# Mutations in a minibinder against a 4'-phosphopantetheinyl transferase family protein

The starting design is a 78-residue minibinder that lays its fourth strand alongside a strand of its target, a 4'-phosphopantetheinyl transferase family protein from Blattabacterium cuenoti. All structures and effects on binding described here are computed predictions, not measurements.

Target sequence: MSRNKKKIFYDKNRKPFLMDPKKYISFSHSYERTAVAVSCSKIGIDIERVRTDKKIITIQQRFIRKDESIFILPNYEEDYLHIIWGIKESLYKLVGGLYYSFINHYKVSPFYLHKEDCVSCWIINNSHSQKFSAFYKKIENHYLVYIIDK

Starting binder sequence: MKRYEVVRKEREGDERIWYLYEVGEDEIMMVPIKKGGVAIVMKNNATEETMRALVRLADALLNGEIPEDEEEFELEEV

Predicted complex (target, then binder):
Amino acid sequence: MSRNKKKIFYDKNRKPFLMDPKKYISFSHSYERTAVAVSCSKIGIDIERVRTDKKIITIQQRFIRKDESIFILPNYEEDYLHIIWGIKESLYKLVGGLYYSFINHYKVSPFYLHKEDCVSCWIINNSHSQKFSAFYKKIENHYLVYIIDK
Amino acid sequence: MKRYEVVRKEREGDERIWYLYEVGEDEIMMVPIKKGGVAIVMKNNATEETMRALVRLADALLNGEIPEDEEEFELEEV
């Protein structure tokens, strides 16, 4: 009985879960790092290596909205882009992959890097929106990002 | 059984971050999650067996199964 509550199962969207109805989990992998989270609330987690080769800058149009680009500080562009990507990945995981467009379905509110570790973010669907709080932490050359739905 | 040693603990504001080793494995970092939860960050990609062990570790830490002053402990595998 109790051992099955601790086993990891995967749903049809490959989202991991525990049979314990009071526990939620989330996984993430990125370049020599693995992240696992366990919570009593729904959670999405993402870990991203901060690349210095500028590739994320060249693809930012795939996930950055016009209203997001205006608060990205030039001296910290790659940090902002990795954090925003991590937030949108965490939101995607939190809702089980329901919304596929990082531009159309997910929005990150303005934030000042390292002055705030709590960032407002949103899932947007037609005329509806839902607000969440994202948190980020730099761990060496990675950003850990997580969102809890309380 | 998986055996862990707590190597050091660091304070970042109100958060207590643990650095652990599983014997013969890479360093494991426990990060408390604001608003409730535990995250585990480790070097390298984890096998499915390792992922299960990390979930078990995070759950044990979340439930308070490991006393704050414990320097070594074991957890039963699932």

Binder Val38, Ile40, Met42 and Asn44 form backbone hydrogen bonds with target Val38, Val36, Thr34 and Glu32, respectively. The binder's helix covers a largely hydrophobic surface around target Phe27, Val36 and Val38, while its third strand reaches target Phe135, Ile139 and Tyr146.

Each round mutates the incumbent, the best design so far, and is judged against it. Residues belong to the binder unless assigned to the target.

## Round 1: isoleucine 40 to valine

With valine replacing isoleucine 40, affinity is predicted to stay about the same. This strand position holds target Val36 through its backbone, which valine does too, despite being a carbon smaller. Lys43 gains a salt bridge to target Glu140, but the incumbent stays.

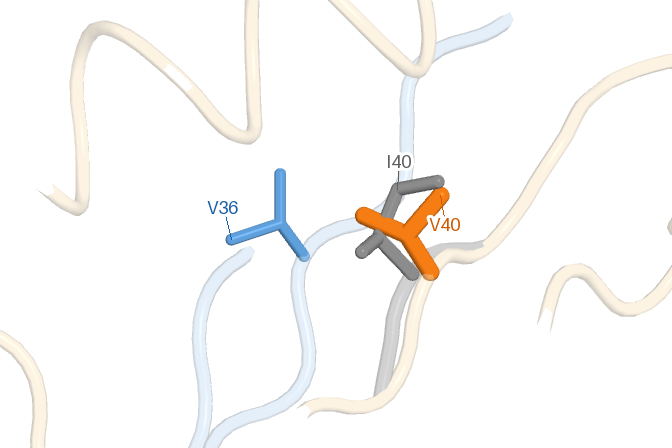
Isoleucine 40 to valine beside target Val36, with the old side chain gray, the new one orange and the target blue. These views use one predicted model apiece and draw its polar contacts as dashes; a bond that most other predictions lack is treated as absent in the text.

## Round 2: glutamate 12 to arginine, lysine 35 to tyrosine, isoleucine 40 to aspartate

Consider these mutations together: they badly hurt predicted binding and are discarded. In the incumbent, Glu12 pairs with target Lys137, loop residue Lys35 meets target Ile148 and Lys150, and Ile40 bonds to target Val36. The variant cannot be placed reliably, so its contacts are unknown. A charge reversal facing lysine and a poor strand former in the pairing strand are both plausible causes.

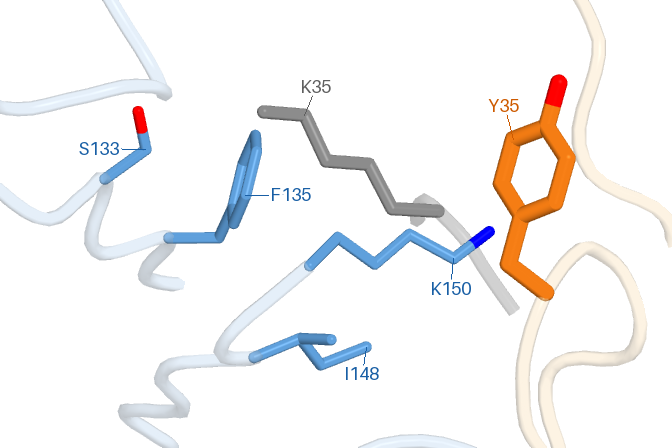
Lysine 35 to tyrosine, overlaid on the incumbent's pose near target Ser133, Phe135, Ile148 and Lys150.

## Round 3: valine 31 to alanine, alanine 39 to proline, alanine 58 to glycine

Where these mutations are made, modelled affinity slips, and the incumbent stands. Ala31 loses valine's faint contact with target Lys137 and Leu144, and Gly58 only grazes target Val38, against which alanine rested. Pro39 makes a backbone hydrogen bond to that valine, although proline generally suits strands poorly. Thinner packing or a less stable fold may be responsible.

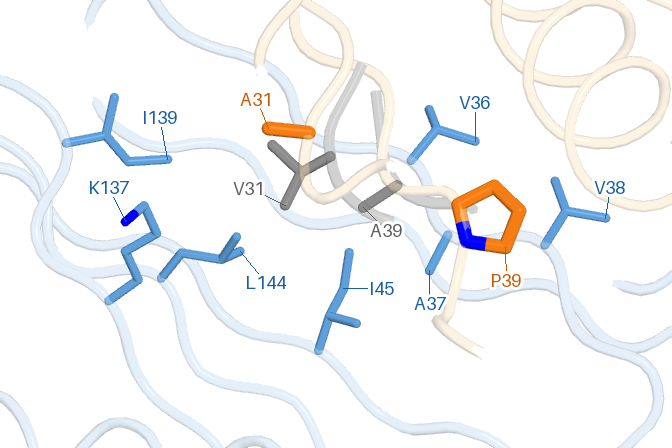
Alanine 39 to proline and valine 31 to alanine, near target Val36, Ala37, Val38, Lys137 and Leu144.

## Round 4: isoleucine 33 to phenylalanine

In the prediction, isoleucine 33 to phenylalanine renders the binder less sticky toward the target, and it is dropped. From the third strand, the ring keeps target Tyr146 and exchanges target Ile43 for target Ala37, Ile45 and Ile148. Meanwhile, Lys35 loses its backbone bond to target Lys150, and Val41 leaves target Leu144. The added bulk may unsettle the surrounding interface.

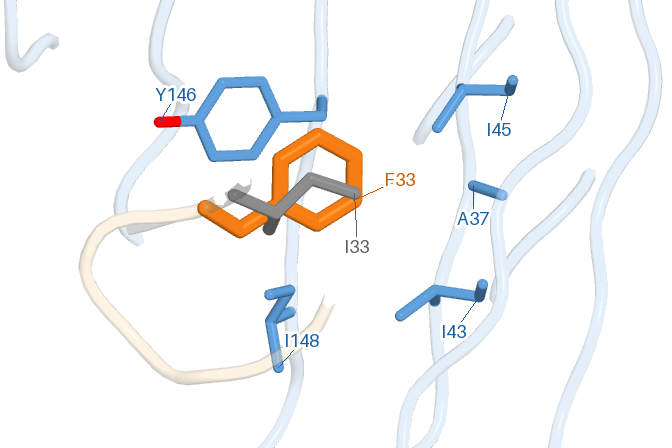
Isoleucine 33 to phenylalanine among target Ala37, Ile43, Ile45, Tyr146 and Ile148.

## Round 5: leucine 54 to phenylalanine, leucine 62 to phenylalanine, asparagine 63 to histidine

With these helix mutations applied, computed binding is reduced, so none is kept. Phe54 still lies against target Val36. Phe62 keeps target Ser39 and reaches target Cys40 but gives up target Lys23 and Val38, and His63 lacks asparagine's hydrogen bond to that lysine. A poorer fit at the helix end is a reasonable inference.

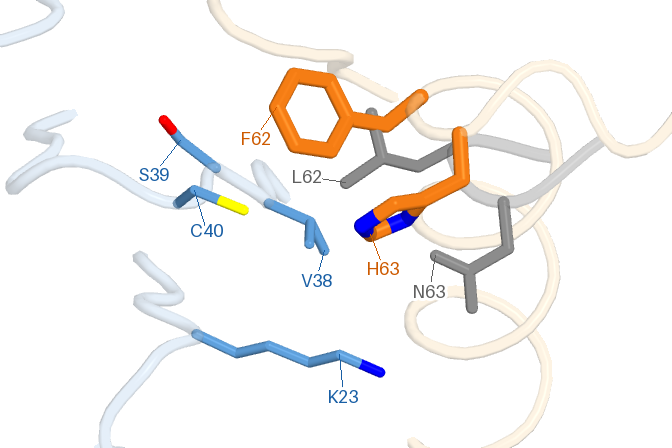
Leucine 62 to phenylalanine and asparagine 63 to histidine, with target Lys23, Val38, Ser39 and Cys40.

## Round 6: valine 31 to glutamine, methionine 42 to glutamate, leucine 54 to glutamate

What this set does to predicted binding is weaken it greatly, and the incumbent remains. Glu42 loses the backbone pairing with target Thr34, and Gln31 lacks even valine's light contacts. Glu54 still meets target Val36, but brings a carboxylate to a surface that leucine covered with hydrocarbon. Broken pairing and the cost of burying charge could both contribute.

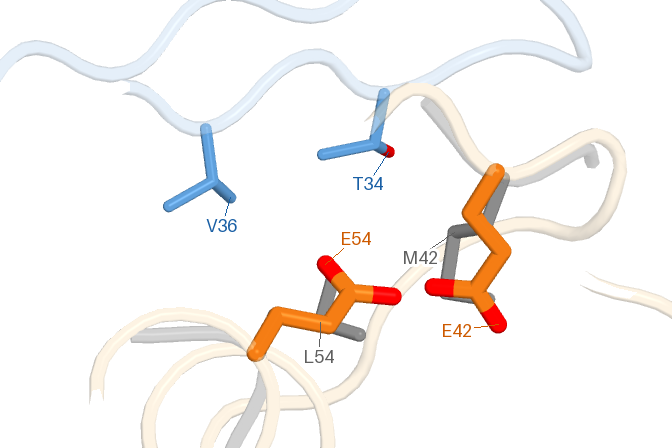
Methionine 42 to glutamate and leucine 54 to glutamate, beside target Thr34 and Val36.

## Round 7: methionine 51 to glutamine

If methionine 51 becomes glutamine, affinity is expected to stay put, so the incumbent is retained. Methionine extends from the helix across target Phe27, His29, Thr34 and Val36. Glutamine keeps only the phenylalanine and histidine but hydrogen-bonds to the latter, which may offset the lost packing.

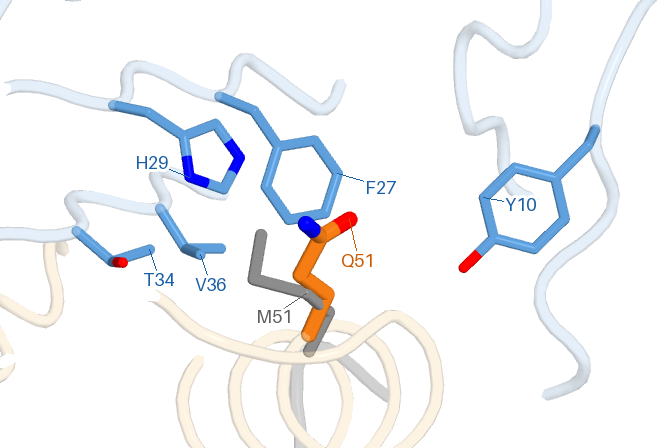
Methionine 51 to glutamine among target Tyr10, Phe27, His29, Thr34 and Val36.

## Round 8: methionine 29 to leucine

Take methionine 29 to leucine: it makes no clear difference to modelled binding and is not adopted. Both hydrophobic side chains reach from the third strand to target Ile139, which seems to accept either shape.

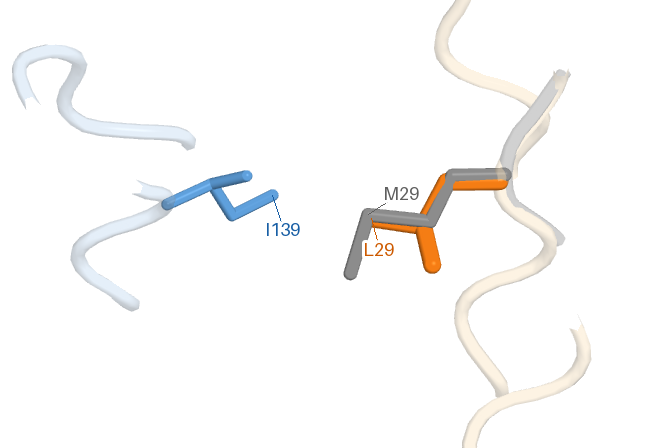
Methionine 29 to leucine beside target Ile139.

## Round 9: glycine 37 to alanine

Where glycine 37 becomes alanine, predicted affinity climbs, and the variant becomes the incumbent. At the start of the pairing strand, glycine only skims target Val38 and Ser39, whereas alanine settles against target Ser39 and Ile148. The methyl group probably fills a gap and steadies the strand.

Gly36 also gains backbone pairing with target Cys40, and Glu15 a hydrogen bond to target Tyr146. Met30 replaces Met29 against target Ile139, while Ile33 leaves target Ile43 and Tyr146.

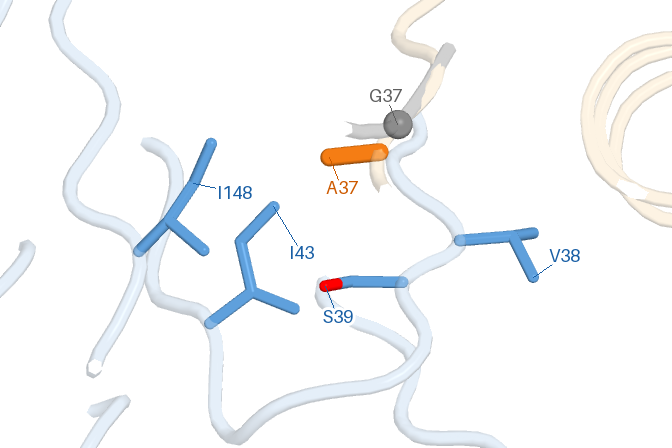
Glycine 37 to alanine among target Val38, Ser39, Ile43 and Ile148.

## Round 10: glutamate 15 to lysine, alanine 37 to leucine, asparagine 44 to proline

As modelled, these mutations make the binder hold the target less tightly, and they are set aside. Lys15 trades glutamate's links to target Lys137 and Tyr146 for a salt bridge with target Asp117. Leu37 adds target Tyr146 to alanine's contacts. Pro44 loses the loop's backbone bonds to target Glu32 and Thr34. Proline's lack of an amide hydrogen makes it a suspect, though its effect is not isolated.

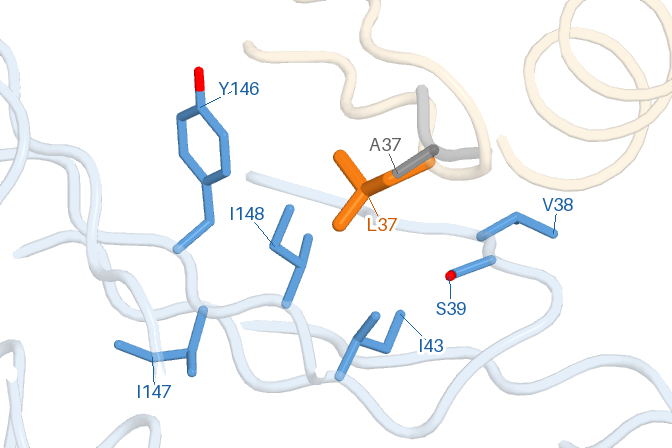
Alanine 37 to leucine near target Ser39, Tyr146 and Ile148.

## Round 11: methionine 30 to leucine, leucine 62 to aspartate, asparagine 63 to tryptophan

With this combination applied, predicted binding is sharply reduced, and the incumbent holds. The binder shifts, and Leu30 loses target Ile139. Asp62 abandons leucine's site among target Lys23, Val38, Ser39 and Cys40, while Trp63 exchanges a hydrogen bond to that lysine for contact with the cysteine. Short, charged aspartate probably cannot replace leucine's nonpolar surface, although the other mutations may share the blame.

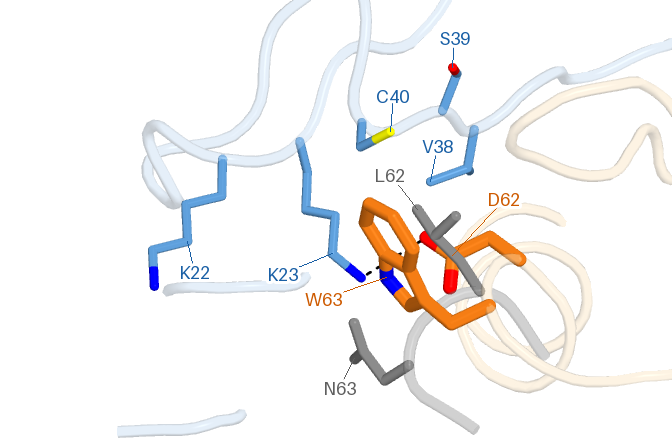
Leucine 62 to aspartate and asparagine 63 to tryptophan, near target Lys23, Val38, Ser39 and Cys40.

## Round 12: arginine 56 to lysine

What arginine 56 to lysine does to computed binding is leave it much as it is, so arginine stays. This helix residue sits near the like-charged target Lys6, whereas its replacement makes no lasting target contact. Any repulsion relieved is apparently minor.

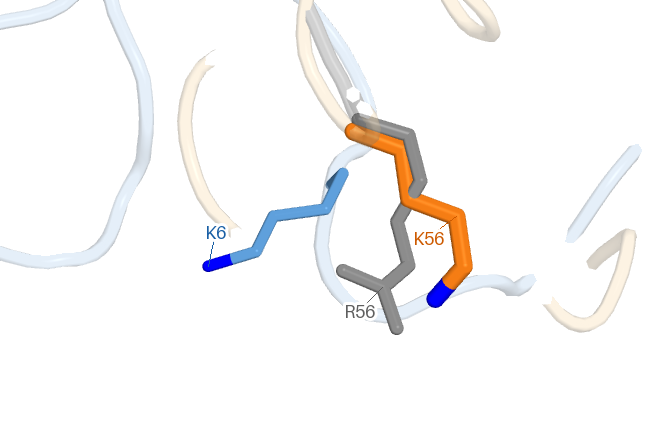
Arginine 56 to lysine with target Lys6.

## Round 13: glutamate 15 to arginine, alanine 37 to valine, glutamate 65 to arginine

Given these mutations, affinity is expected to hold roughly steady, and the incumbent is unchanged. Arg15 gives up polar links to target Lys137 and Tyr146 and leans on target Phe135. Val37 keeps alanine's contacts and adds target Tyr146. Loop position 65, previously free of the target, now brings positive charge near target Lys6. The changes may each be mild, or they may cancel.

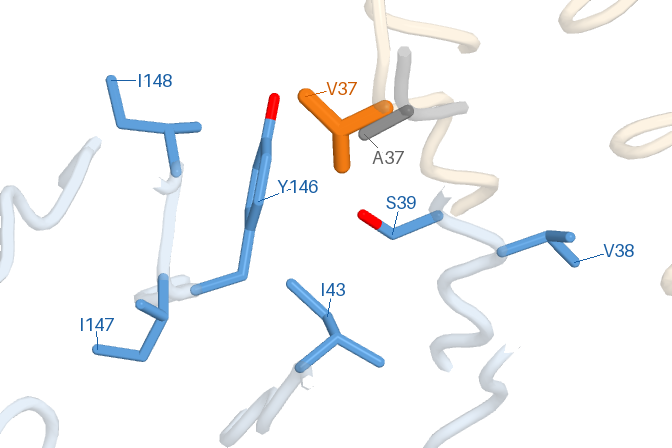
Alanine 37 to valine near target Ser39, Tyr146 and Ile148.

## Round 14: isoleucine 40 to valine

Consider isoleucine 40 to valine again, now alongside Ala37: it hurts predicted binding and is rejected. Backbone pairing with target Val36 persists, while neighboring Ala39 loses contact with target Ala37. The contacts do not clearly explain why a previously neutral mutation now carries a cost.

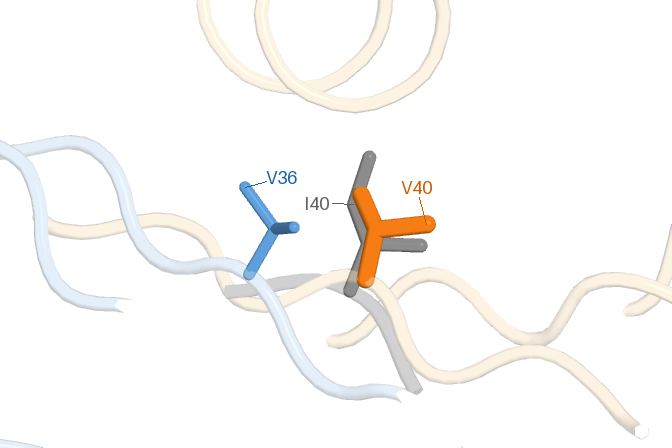
Isoleucine 40 to valine opposite target Val36.

## Round 15: leucine 54 to arginine, valine 55 to alanine, alanine 58 to arginine

Where the helix takes these mutations, computed affinity falls steeply, and none is carried forward. In the incumbent, Leu54 covers target Val36, Ala58 covers target Val38, and Val55 meets target Ile8, Leu18 and Phe27. No dependable arrangement emerges for the variant. Long, charged arginines and a shortened residue 55 presumably spoil this hydrophobic face.

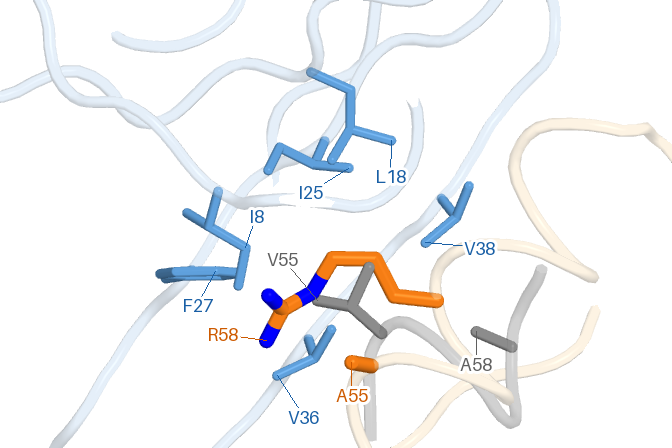
Valine 55 to alanine and alanine 58 to arginine, overlaid on the incumbent's pose near target Ile8, Leu18, Phe27 and Val38.

## Round 16: lysine 43 to proline, aspartate 59 to glutamate, leucine 62 to asparagine

In the prediction, this set renders the binder far less sticky, and it is discarded. Glu59 preserves the salt bridge to target Lys23, but Pro43 largely withdraws from target Arg33 and Asn62 vacates leucine's site. The binder moves, and Gly36 loses its bonds to target Ser39 and Cys40. Both a proline in the pairing strand and a polar residue at 62 are plausible liabilities.

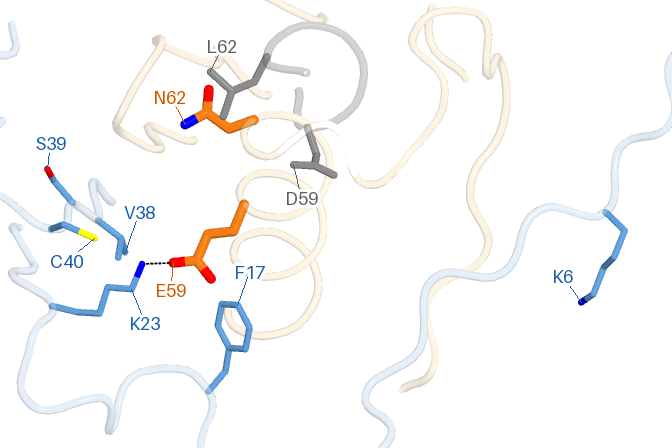
Leucine 62 to asparagine and aspartate 59 to glutamate, near target Lys23, Val38, Ser39 and Cys40.

## Round 17: methionine 30 to isoleucine, proline 32 to leucine, methionine 51 to tyrosine

With these mutations applied, modelled binding is enhanced, and all three enter the incumbent. Ile30 keeps target Ile139. Leu32 rests against target Lys137, whereas proline only brushed target Leu144 and Tyr146. Tyr51 retains target Phe27, Thr34 and Val36, leaving target His29 to Ala46, which releases target Thr34. Better strand formers at 30 and 32 and an aromatic ring at 51 could each help, but their effects cannot be separated.

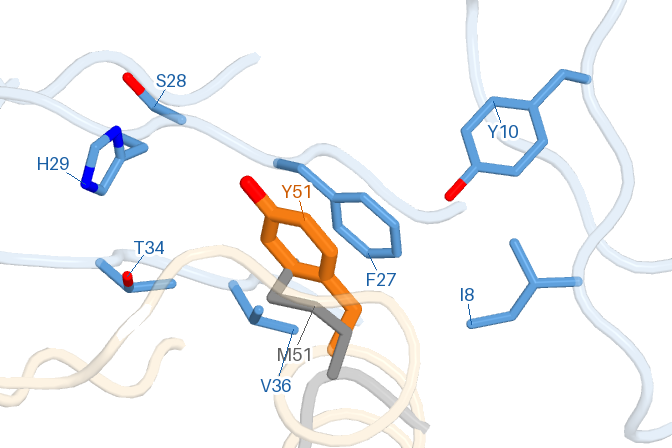
Methionine 51 to tyrosine near target Phe27, His29, Thr34 and Val36.

## Round 18: asparagine 63 to tryptophan

The predicted effect of asparagine 63 to tryptophan is to leave binding about as it is, so asparagine remains. The ring lies against target Lys23 and Cys40, perhaps compensating for the lost hydrogen bond to the lysine. This tolerance suggests that the loss in round 11 owes more to position 62 or 30.

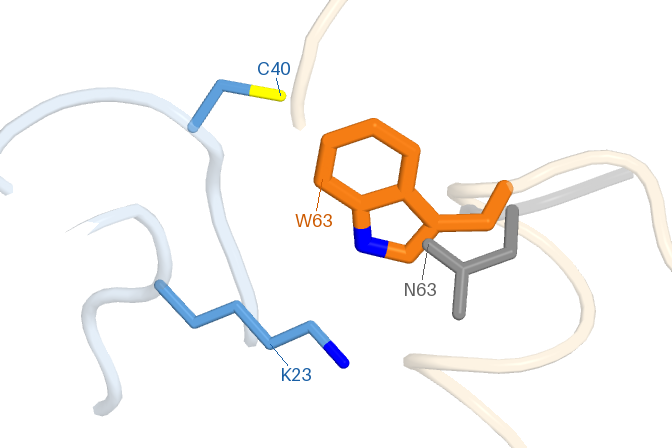
Asparagine 63 to tryptophan beside target Lys23 and Cys40.

## Round 19: lysine 34 to tryptophan, asparagine 44 to glutamine, tyrosine 51 to methionine

With these mutations, affinity is expected to decrease, and the incumbent stays. Trp34 keeps target Tyr146 but loses target Phe135. Gln44 retains its backbone bonds and adds pairing with target Thr34, while Met51 regains target His29. Elsewhere, Val41 and Lys43 release target Ala35 and Glu32, respectively. The result fits a benefit from Tyr51 or Lys34 without establishing either.

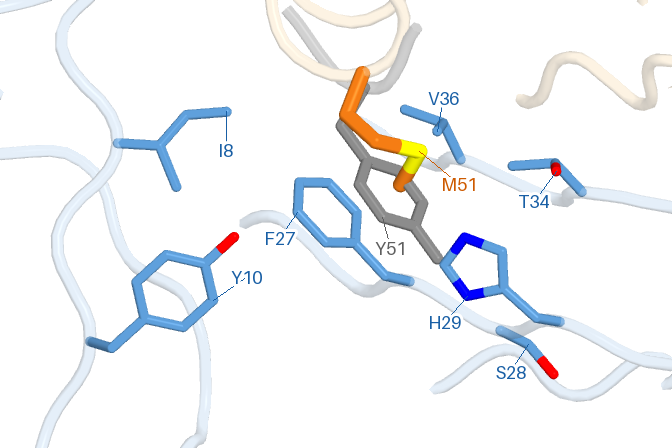
Tyrosine 51 to methionine near target Phe27, His29, Thr34 and Val36.

## The design with Ile30, Leu32, Ala37 and Tyr51

The best design comes from round 17 and is predicted to bind far better than the start, with a confidently modelled interface. It combines glycine 37 to alanine with methionine 30 to isoleucine, proline 32 to leucine and methionine 51 to tyrosine.

Final binder sequence: MKRYEVVRKEREGDERIWYLYEVGEDEIMIVLIKKGAVAIVMKNNATEETYRALVRLADALLNGEIPEDEEEFELEEV

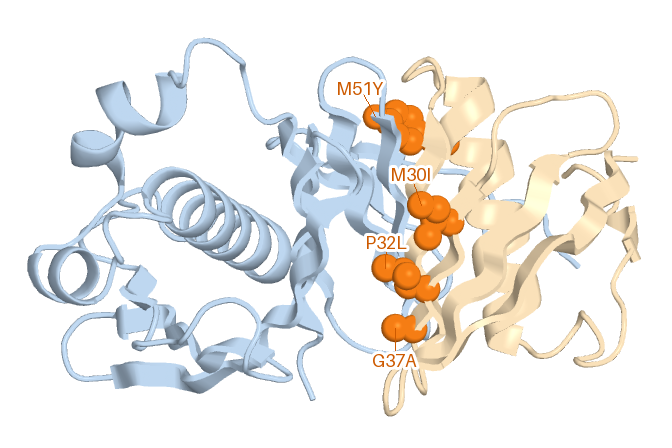
The final complex, with the target pale blue, the binder pale orange and side chains that differ from the start as orange spheres.

The predictions favor a binder whose backbone, at positions 36, 38, 40, 42 and 44, pairs with the target from Cys40 to Glu32. Along this stretch they prefer alanine to glycine at 37, where valine also appears tolerable, and isoleucine to valine at 40 once Ala37 is present.

They also favor a hydrophobic helix face over target Phe27, Val36 and Val38: a large residue such as tyrosine at 51, aliphatic ones at 54, 55 and 62, and alanine at 58. On the third strand, hydrophobic residues at 30 and 32 suit target Ile139 and Lys137, with Lys34 against target Phe135 and Tyr146. Acidic residues at 12, 15 and 59 complement target lysines, though the charge at 15 seems dispensable, and positions 56 and 63 allow some variation.

The predictions disfavor phenylalanine at 33. On the less direct evidence of combined mutations, they also argue against proline or acidic residues in the pairing stretch, charge at 54 or 58, and polar or aromatic replacements for Leu62.